# Designing a nanobody against a UPF0033 domain

The target is a UPF0033 domain-containing protein from Betaproteobacteria. Its site spans the N-terminal segment, several strands with neighbouring loops, and the edge of a helix.

Target sequence: MSEPHSDETLDVIGLNCPMPILRAKKALAAMEAGKILKVLATDKNAPDDFAAFCRQTGHQLLQVHNGEDGVMQMWVKHR

Starting nanobody (VHH) binder: QVQLVESGGGLVQPGGSLRLSCVASGFTSNIVLDNWFRQAPGKEREFVAGVYKKLGAAYYADSVKGRFTVSRDDAKNTVYLQMNSLKPEDTGVYYCKRERLFGGGPLWGQGTQVTVSS

Structure prediction before any mutation:
Amino acid sequence: MSEPHSDETLDVIGLNCPMPILRAKKALAAMEAGKILKVLATDKNAPDDFAAFCRQTGHQLLQVHNGEDGVMQMWVKHR
Amino acid sequence: QVQLVESGGGLVQPGGSLRLSCVASGFTSNIVLDNWFRQAPGKEREFVAGVYKKLGAAYYADSVKGRFTVSRDDAKNTVYLQMNSLKPEDTGVYYCKRERLFGGGPLWGQGTQVTVSS
Repeated sequence: MSEPHSDETLDVIGLNCPMPILRAKKALAAMEAGKILKVLATDKNAPDDFAAFCRQTGHQLLQVHNGEDGVMQMWVKHR
Repeated sequence: QVQLVESGGGLVQPGGSLRLSCVASGFTSNIVLDNWFRQAPGKEREFVAGVYKKLGAAYYADSVKGRFTVSRDDAKNTVYLQMNSLKPEDTGVYYCKRERLFGGGPLWGQGTQVTVSS
């Protein structure tokens, strides 16, 4: 299993809605188009929230990995 | 300039053990995730093990669960991979990957060879 490329990593472990999305939005705003943000999260709503966020903004949710330890890894490509 | 240096690879018989180390030269603050990956000849690089700094929690690929242990020593700025009960299928180049909090992407080492053969 190969892991997607990432250009930056955002750690929002322990944060709950709406903080993961707010932090991701701020991080993506500081990144160039086409760059990929890897997000580490524990909020169980995060995958659905990020999917909706990407649909609304035009960013692309490339992959979601749900860990058995409750940590999710998500890769978001800036539009 | 920060460089990651892996060590501890070598030739070992099936059932044997090796301990890999990954140490960073220079500045490495804001690490949030440490990983080990491996690549066998002609195959894609695959995930082996990882450990989150915030939680101290480790996670593993199914193929190595129960045999490998990843750990961190923050005082020495070092990540370890203890590999027990090694199999020929574990043969490959092992890479250390350290991810920084919004620090310009992950750092990769040059790799250390692990060969498991009788």

Numbering is sequential along each chain, with no antibody scheme applied. All structures and outcomes here are computed predictions, untested by experiment. Each variant is built on, and compared with, the best design so far, called the incumbent.

## CDR2, CDR3 and the target's strands

Is the p.Lys53Arg + p.Pro106His variant affinity-enhancing, affinity-reducing or neutral?

Result: Affinity-enhancing, as predicted. Binder Pro106 in CDR3 only grazes target Ser6, whereas histidine lies along target Ser6, Asp7 and Glu8 and hydrogen-bonds to Thr9 and the Ser6 backbone. Its polar ring plausibly suits this polar stretch, although binder Lys97 loses its salt bridge to target Glu3. Neither residue at CDR2 position 53 makes steady contact. Both edits carry forward.

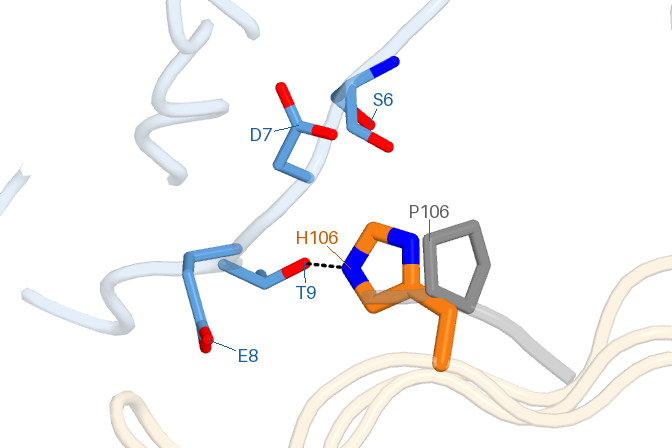
p.Pro106His beside target Ser6, Asp7, Glu8 and Thr9, with the old side chain gray, the new one orange and target residues blue. Each close-up shows one of several predicted models, with close polar atoms joined by dashes; the discussion ignores those that don't recur across predictions.

Does the p.Tyr52Phe + p.Lys54Leu variant gain or lose affinity?

Result: It loses much of its predicted affinity, and its position on the target is uncertain. In the incumbent's CDR2, Tyr52 hydrogen-bonds to target Gln73, while Lys54 forms a salt bridge with target Asp11 and a hydrogen bond to the Ile13 backbone. The replacement side chains can supply none of these bonds.

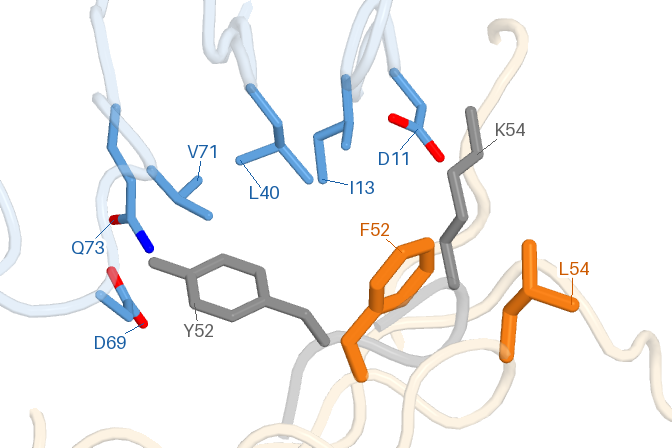
p.Tyr52Phe + p.Lys54Leu overlaid on the earlier pose, near target Asp11, Ile13 and Gln73.

After p.Leu33Ile + p.Tyr52Ile, does the binder bind more or less avidly?

Result: Far less avidly, the prediction suggests, and no reliable pose emerges. Binder Leu33 in CDR1 and Tyr52 both rest against target Leu40, with the ring also covering Val71. Two β-branched side chains may fit this hydrophobic patch poorly.

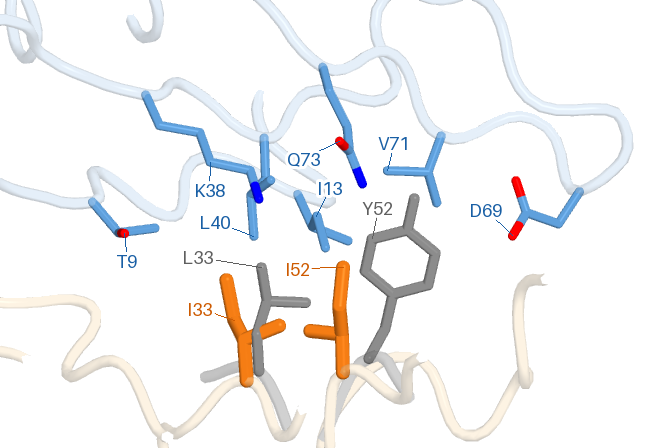
p.Leu33Ile + p.Tyr52Ile overlaid on the earlier pose, near target Leu40, Val71 and Gln73.

Is the p.Phe102Tyr + p.His106Asn variant likely to gain or lose affinity?

Result: It is predicted to lose a great deal. Binder Phe102 in CDR3 nestles among target Glu8, Ala27, Ala30, Met31 and Leu37. Tyrosine keeps the backbone bond to target Thr9 but loses the last three neighbours, perhaps because its hydroxyl is unwelcome in a mostly nonpolar pocket. Binder Asn106 also drops the histidine's hydrogen bonds.

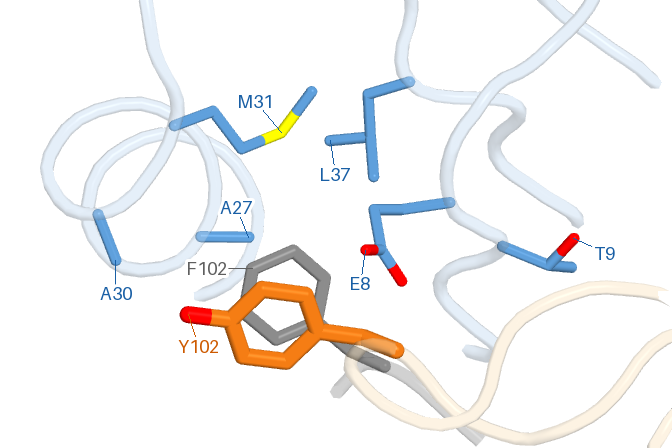
p.Phe102Tyr with target Glu8, Ala27, Ala30, Met31 and Leu37.

## CDR1 and its neighbouring loops

What does p.Val32Phe + p.Tyr59Gln do to binding?

Result: It severely impairs predicted binding, leaving the placement unresolved. Binder Val32 sits against target Thr9 and Asp11, where a ring may be too bulky. Binder Tyr59 both touches and hydrogen-bonds to target Gln73, which a flexible glutamine may not reproduce.

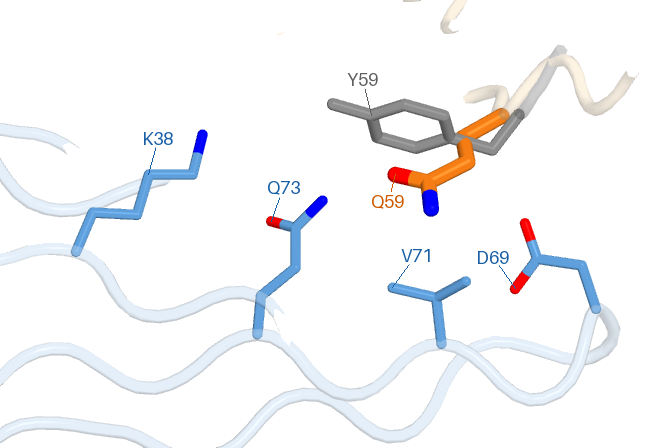
p.Tyr59Gln overlaid on the earlier pose, near target Val71 and Gln73.

Does binding rise after p.Asn35Gln + p.Leu101Asn?

Result: Yes, predicted binding rises. Both original residues make only glancing contact. The longer Gln35 in CDR1 hydrogen-bonds to target Glu3, and Asn101 in CDR3 to the backbone of target Asp11. These well-placed amides seem to outweigh binder Leu33's lost packing against target Leu40. This variant becomes the incumbent.

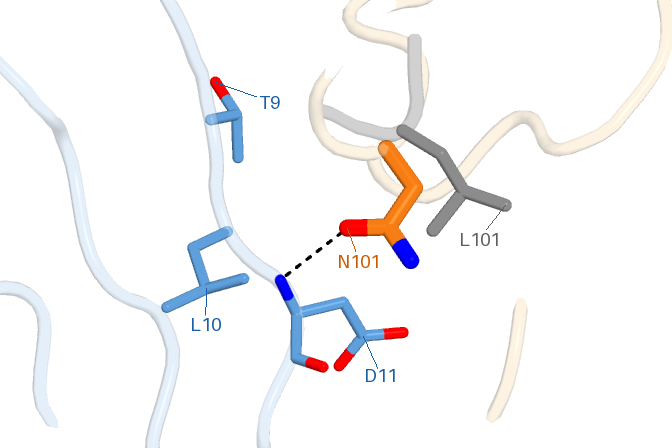
p.Leu101Asn beside target Thr9, Leu10 and Asp11.

## The hydrophobic patch and the helix-side pocket

Is the p.Tyr52Ser + p.Phe102Ile variant affinity-enhancing, affinity-reducing or neutral?

Result: Strongly affinity-reducing, by prediction. Binder Ser52 gives up the ring's packing against target Leu40 and Val71 and its bond to Gln73. Binder Ile102 reaches target Leu10 but loses Ala30, Met31 and Leu37. Both smaller side chains probably leave hydrophobic surface uncovered.

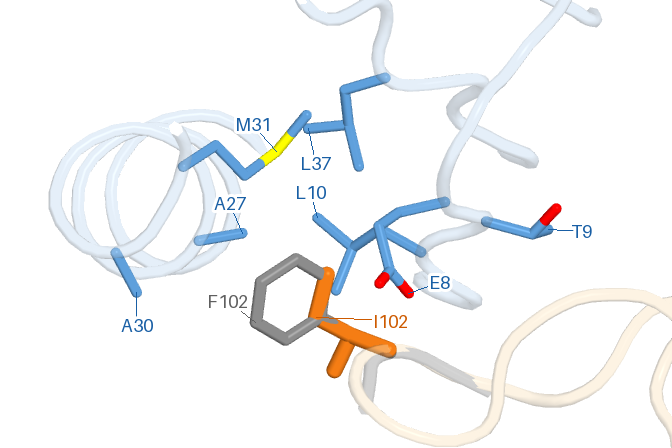
p.Phe102Ile with target Leu10, Ala27, Ala30, Met31 and Leu37.

Does the p.Tyr52Phe + p.Arg100Asn variant gain or lose affinity?

Result: It loses predicted affinity heavily. Binder Phe52 turns up against target Ile21, suggesting a different pose, and binder Lys54 loses its bond to the target's Ile13 backbone. Arg100 in CDR3 only brushes target Thr9, and Asn100 makes no steady contact, so the contacts do not explain the shift.

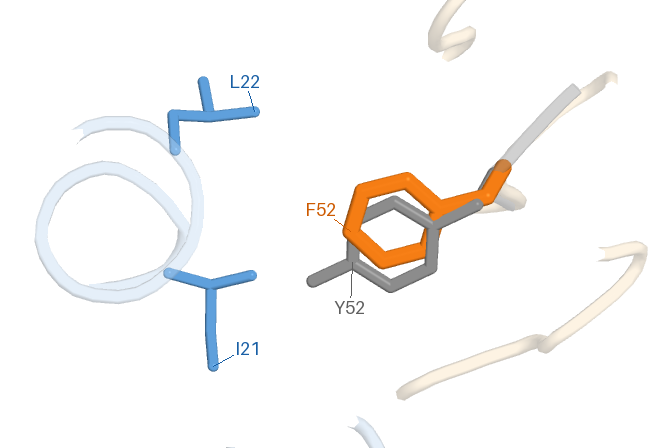
p.Tyr52Phe near target Ile21 and Leu22, with the earlier binder overlaid on the new pose.

After p.Leu33Val + p.Tyr52Phe + p.Gly103Pro, does the binder bind more or less avidly?

Result: More avidly, the prediction suggests. Binder Phe52 covers target Leu40, Val71 and Gln73, though both it and binder Tyr59 now lack hydrogen bonds to Gln73. Position 33 remains a marginal contact. Pro103 cannot donate glycine's backbone bond to target Glu8, but binder Gly105 now bonds there, and proline may stiffen CDR3. Binder Phe102 trades target Ala30 and Leu37 for Leu10.

All three edits carry forward, with no individual credit. Since Phe52 is tolerated here, its earlier partners, p.Lys54Leu and p.Arg100Asn, become the likelier causes of those losses.

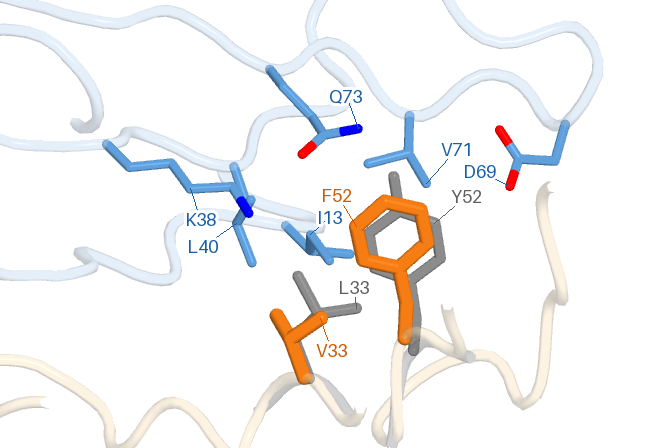
p.Leu33Val + p.Tyr52Phe with target Lys38, Leu40, Val71 and Gln73.

Is the p.Phe52His + p.Asn101Ser variant likely to gain or lose affinity?

Result: A loss is predicted. Binder His52 keeps target Leu40 and Val71 and swaps Gln73 for Ile13, but its more polar ring may suit the patch less well. The shorter binder Ser101 loses the bond to the target's Asp11 backbone.

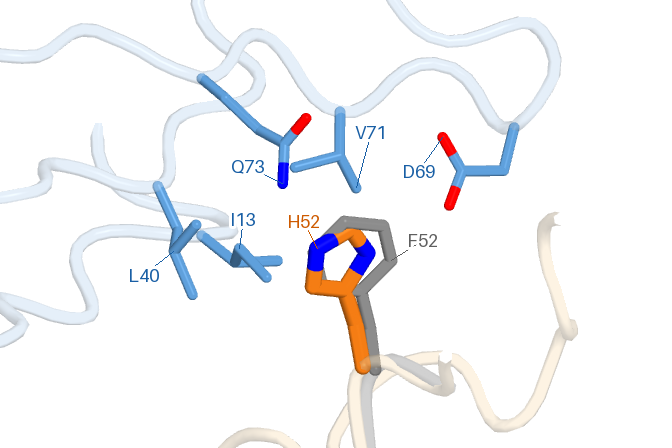
p.Phe52His with target Ile13, Leu40, Val71 and Gln73.

What does p.Phe52Leu + p.Tyr59Asn do to binding?

Result: It impairs predicted binding. Of the ring's three target partners, binder Leu52 retains only Val71, and binder Asn59 scarcely reaches target Gln73. The broad aromatic faces probably provide coverage that these side chains cannot.

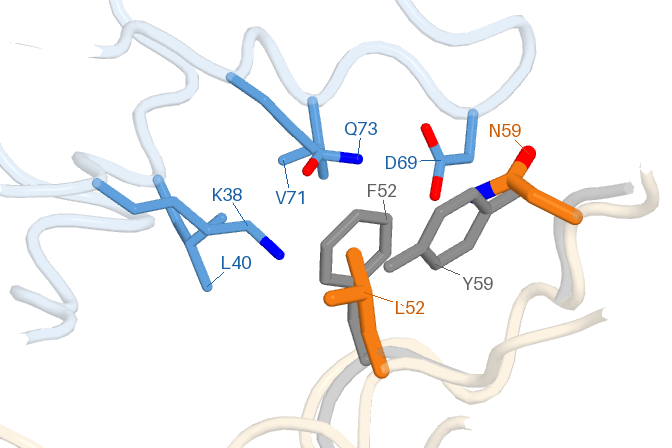
p.Phe52Leu + p.Tyr59Asn with target Leu40, Val71 and Gln73.

Does binding rise after p.Phe52Trp + p.Arg100Gln + p.Phe102Leu?

Result: No, predicted binding falls sharply. Binder Trp52 keeps the patch contacts and adds a hydrogen bond to target Asp69, while Gln100 skims target Thr9 as arginine does. However, binder Leu102 loses target Leu10, and binder Tyr59 and Gly105 lose their holds on target Gln73 and Glu8. An extra hydrogen bond does not guarantee a better overall fit.

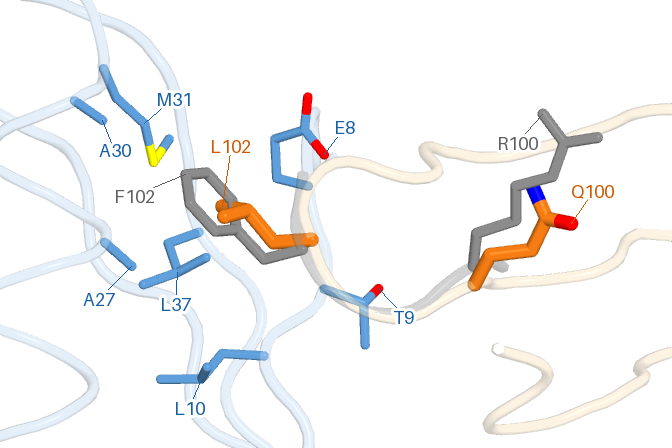
p.Arg100Gln + p.Phe102Leu with target Glu8, Thr9, Leu10, Ala27 and Met31.

Is the p.Phe52Asp + p.Tyr59Phe variant affinity-enhancing, affinity-reducing or neutral?

Result: Strongly affinity-reducing in the prediction, with no dependable binding geometry. Binder Phe59 preserves the ring that meets target Gln73, so suspicion falls mainly on Asp52. It would put a negative charge against hydrophobic target Leu40 and Val71, near acidic Asp69.

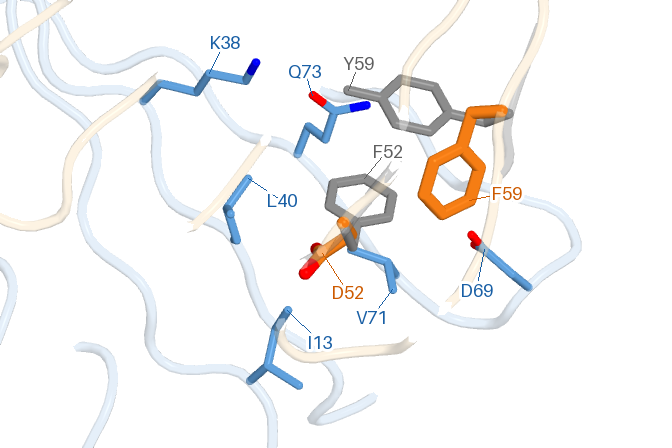
p.Phe52Asp + p.Tyr59Phe overlaid on the earlier pose, near target Leu40, Asp69, Val71 and Gln73.

## Around target Glu3, Glu8 and Lys38

Does the p.Glu99Tyr + p.Arg100Gln + p.Phe102Gly variant gain or lose affinity?

Result: It loses much of its predicted affinity and cannot be placed with confidence. Binder Glu99 in CDR3 forms a salt bridge with target Lys38 and a hydrogen bond to Thr9. Tyrosine removes that charge, glycine removes the pocket-filling ring, and Arg100 is lost too, so several causes are plausible.

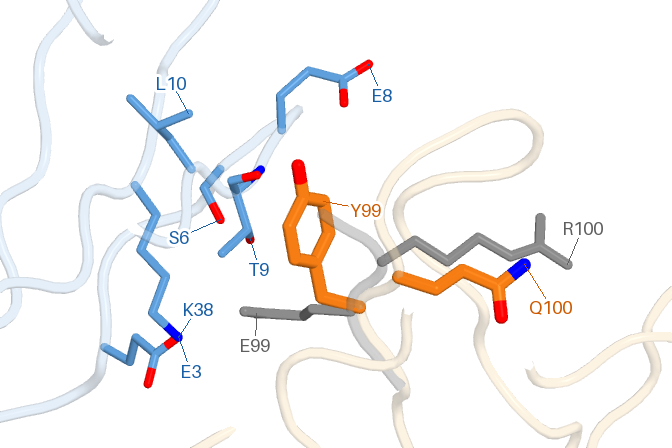
p.Glu99Tyr + p.Arg100Gln overlaid on the earlier pose, near target Glu3, Thr9 and Lys38.

After p.Arg100Asp + p.Pro103Val, does the binder bind more or less avidly?

Result: Far less avidly, the prediction suggests. Before and after, these binder positions only graze target Thr9 and Glu8, so their contacts offer little explanation. Charge reversal near an acidic stretch of the target, or a change in CDR3 shape, could be responsible.

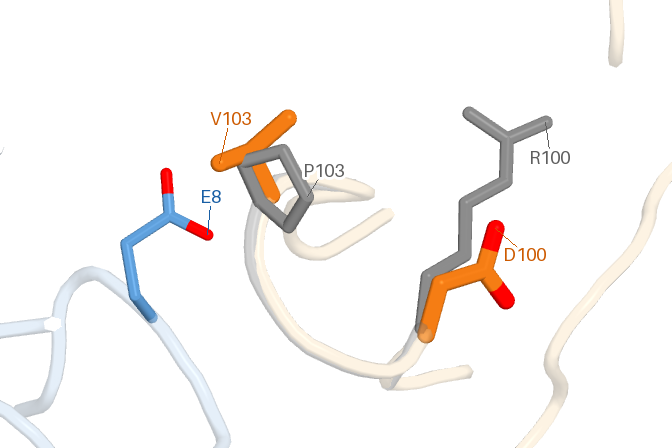
p.Arg100Asp + p.Pro103Val beside target Glu8.

Is the p.Gln35Lys + p.Phe52Arg variant likely to gain or lose affinity?

Result: A large loss is predicted, despite new salt bridges from binder Lys35 to target Glu3 and from binder Arg52 to target Asp69. Lys35 also approaches the like-charged target Lys38, against which binder Glu99 no longer packs. Arg52 still covers target Leu40 and Val71 but loses Gln73.

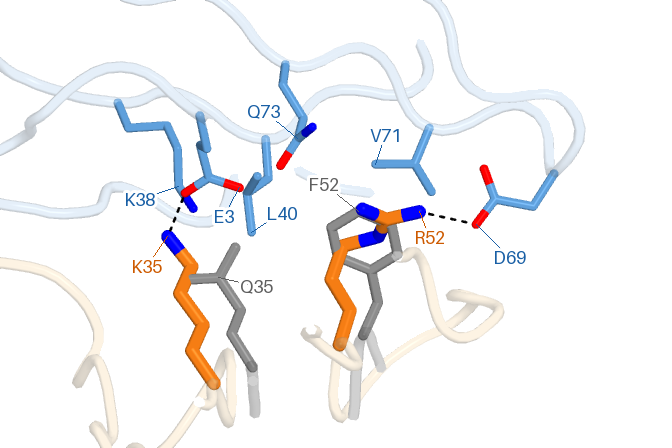
p.Gln35Lys + p.Phe52Arg with target Glu3, Lys38, Leu40, Asp69 and Val71.

What does p.Gln35Lys + p.Pro103Lys do to binding?

Result: It severely impairs predicted binding. Binder Lys103 regains a backbone bond to target Glu8, but binder Gly105 loses its own. Lys35 again pairs with target Glu3 while approaching Lys38, and binder Glu99 again loses packing against target Thr9 and Lys38. The repetition implicates Lys35 without isolating it.

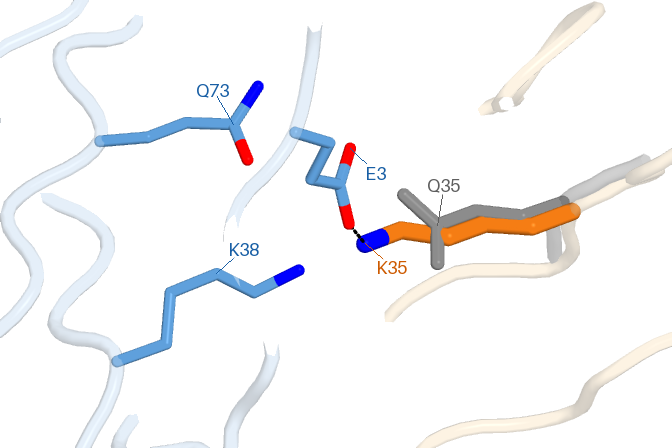
p.Gln35Lys with target Glu3, Lys38 and Gln73.

## What this target wants from a binder

The best design carries p.Leu33Val + p.Asn35Gln + p.Tyr52Phe + p.Lys53Arg + p.Leu101Asn + p.Pro103Gly's reverse, p.Gly103Pro, together with p.Pro106His. It is predicted to bind far better than the start, with a confidently modelled interface.

Final sequence: QVQLVESGGGLVQPGGSLRLSCVASGFTSNIVVDQWFRQAPGKEREFVAGVFRKLGAAYYADSVKGRFTVSRDDAKNTVYLQMNSLKPEDTGVYYCKRERNFPGGHLWGQGTQVTVSS

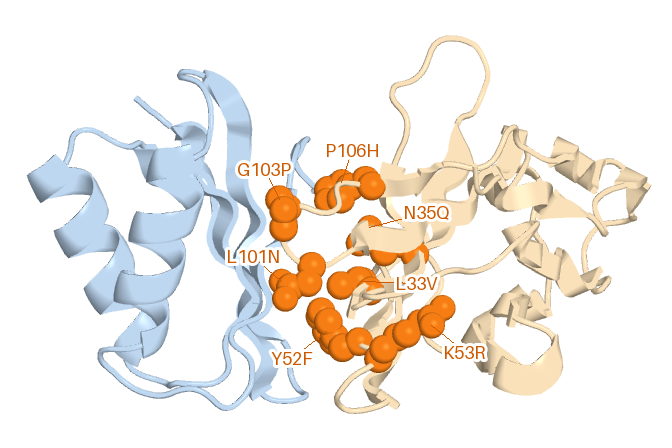
The whole final complex, with the target pale blue, the binder pale orange and side chains that differ from the start as orange spheres.

The predictions favor two aromatic anchors on the binder: Phe102 in the pocket beside target Leu10, Ala27 and Met31, and phenylalanine or tyrosine at 52 over target Leu40 and Val71. Binder Tyr59 extends that coverage to target Gln73.

Around these anchors, they favor specific polar partners: binder His106 along target Ser6 to Thr9, Asn101 at the target's Asp11 backbone, and neutral Gln35 at target Glu3. Binder Lys54 and Glu99 complement the charges of target Asp11 and Lys38.

They argue against shrinking either anchor, adding charge at 52, placing lysine at 35 or, more tentatively, adding bulk at 32. Binder Arg100 also seems worth keeping despite its slight contact, since every variant replacing it fares far worse. Because edits always come in groups, each single-position preference remains an inference.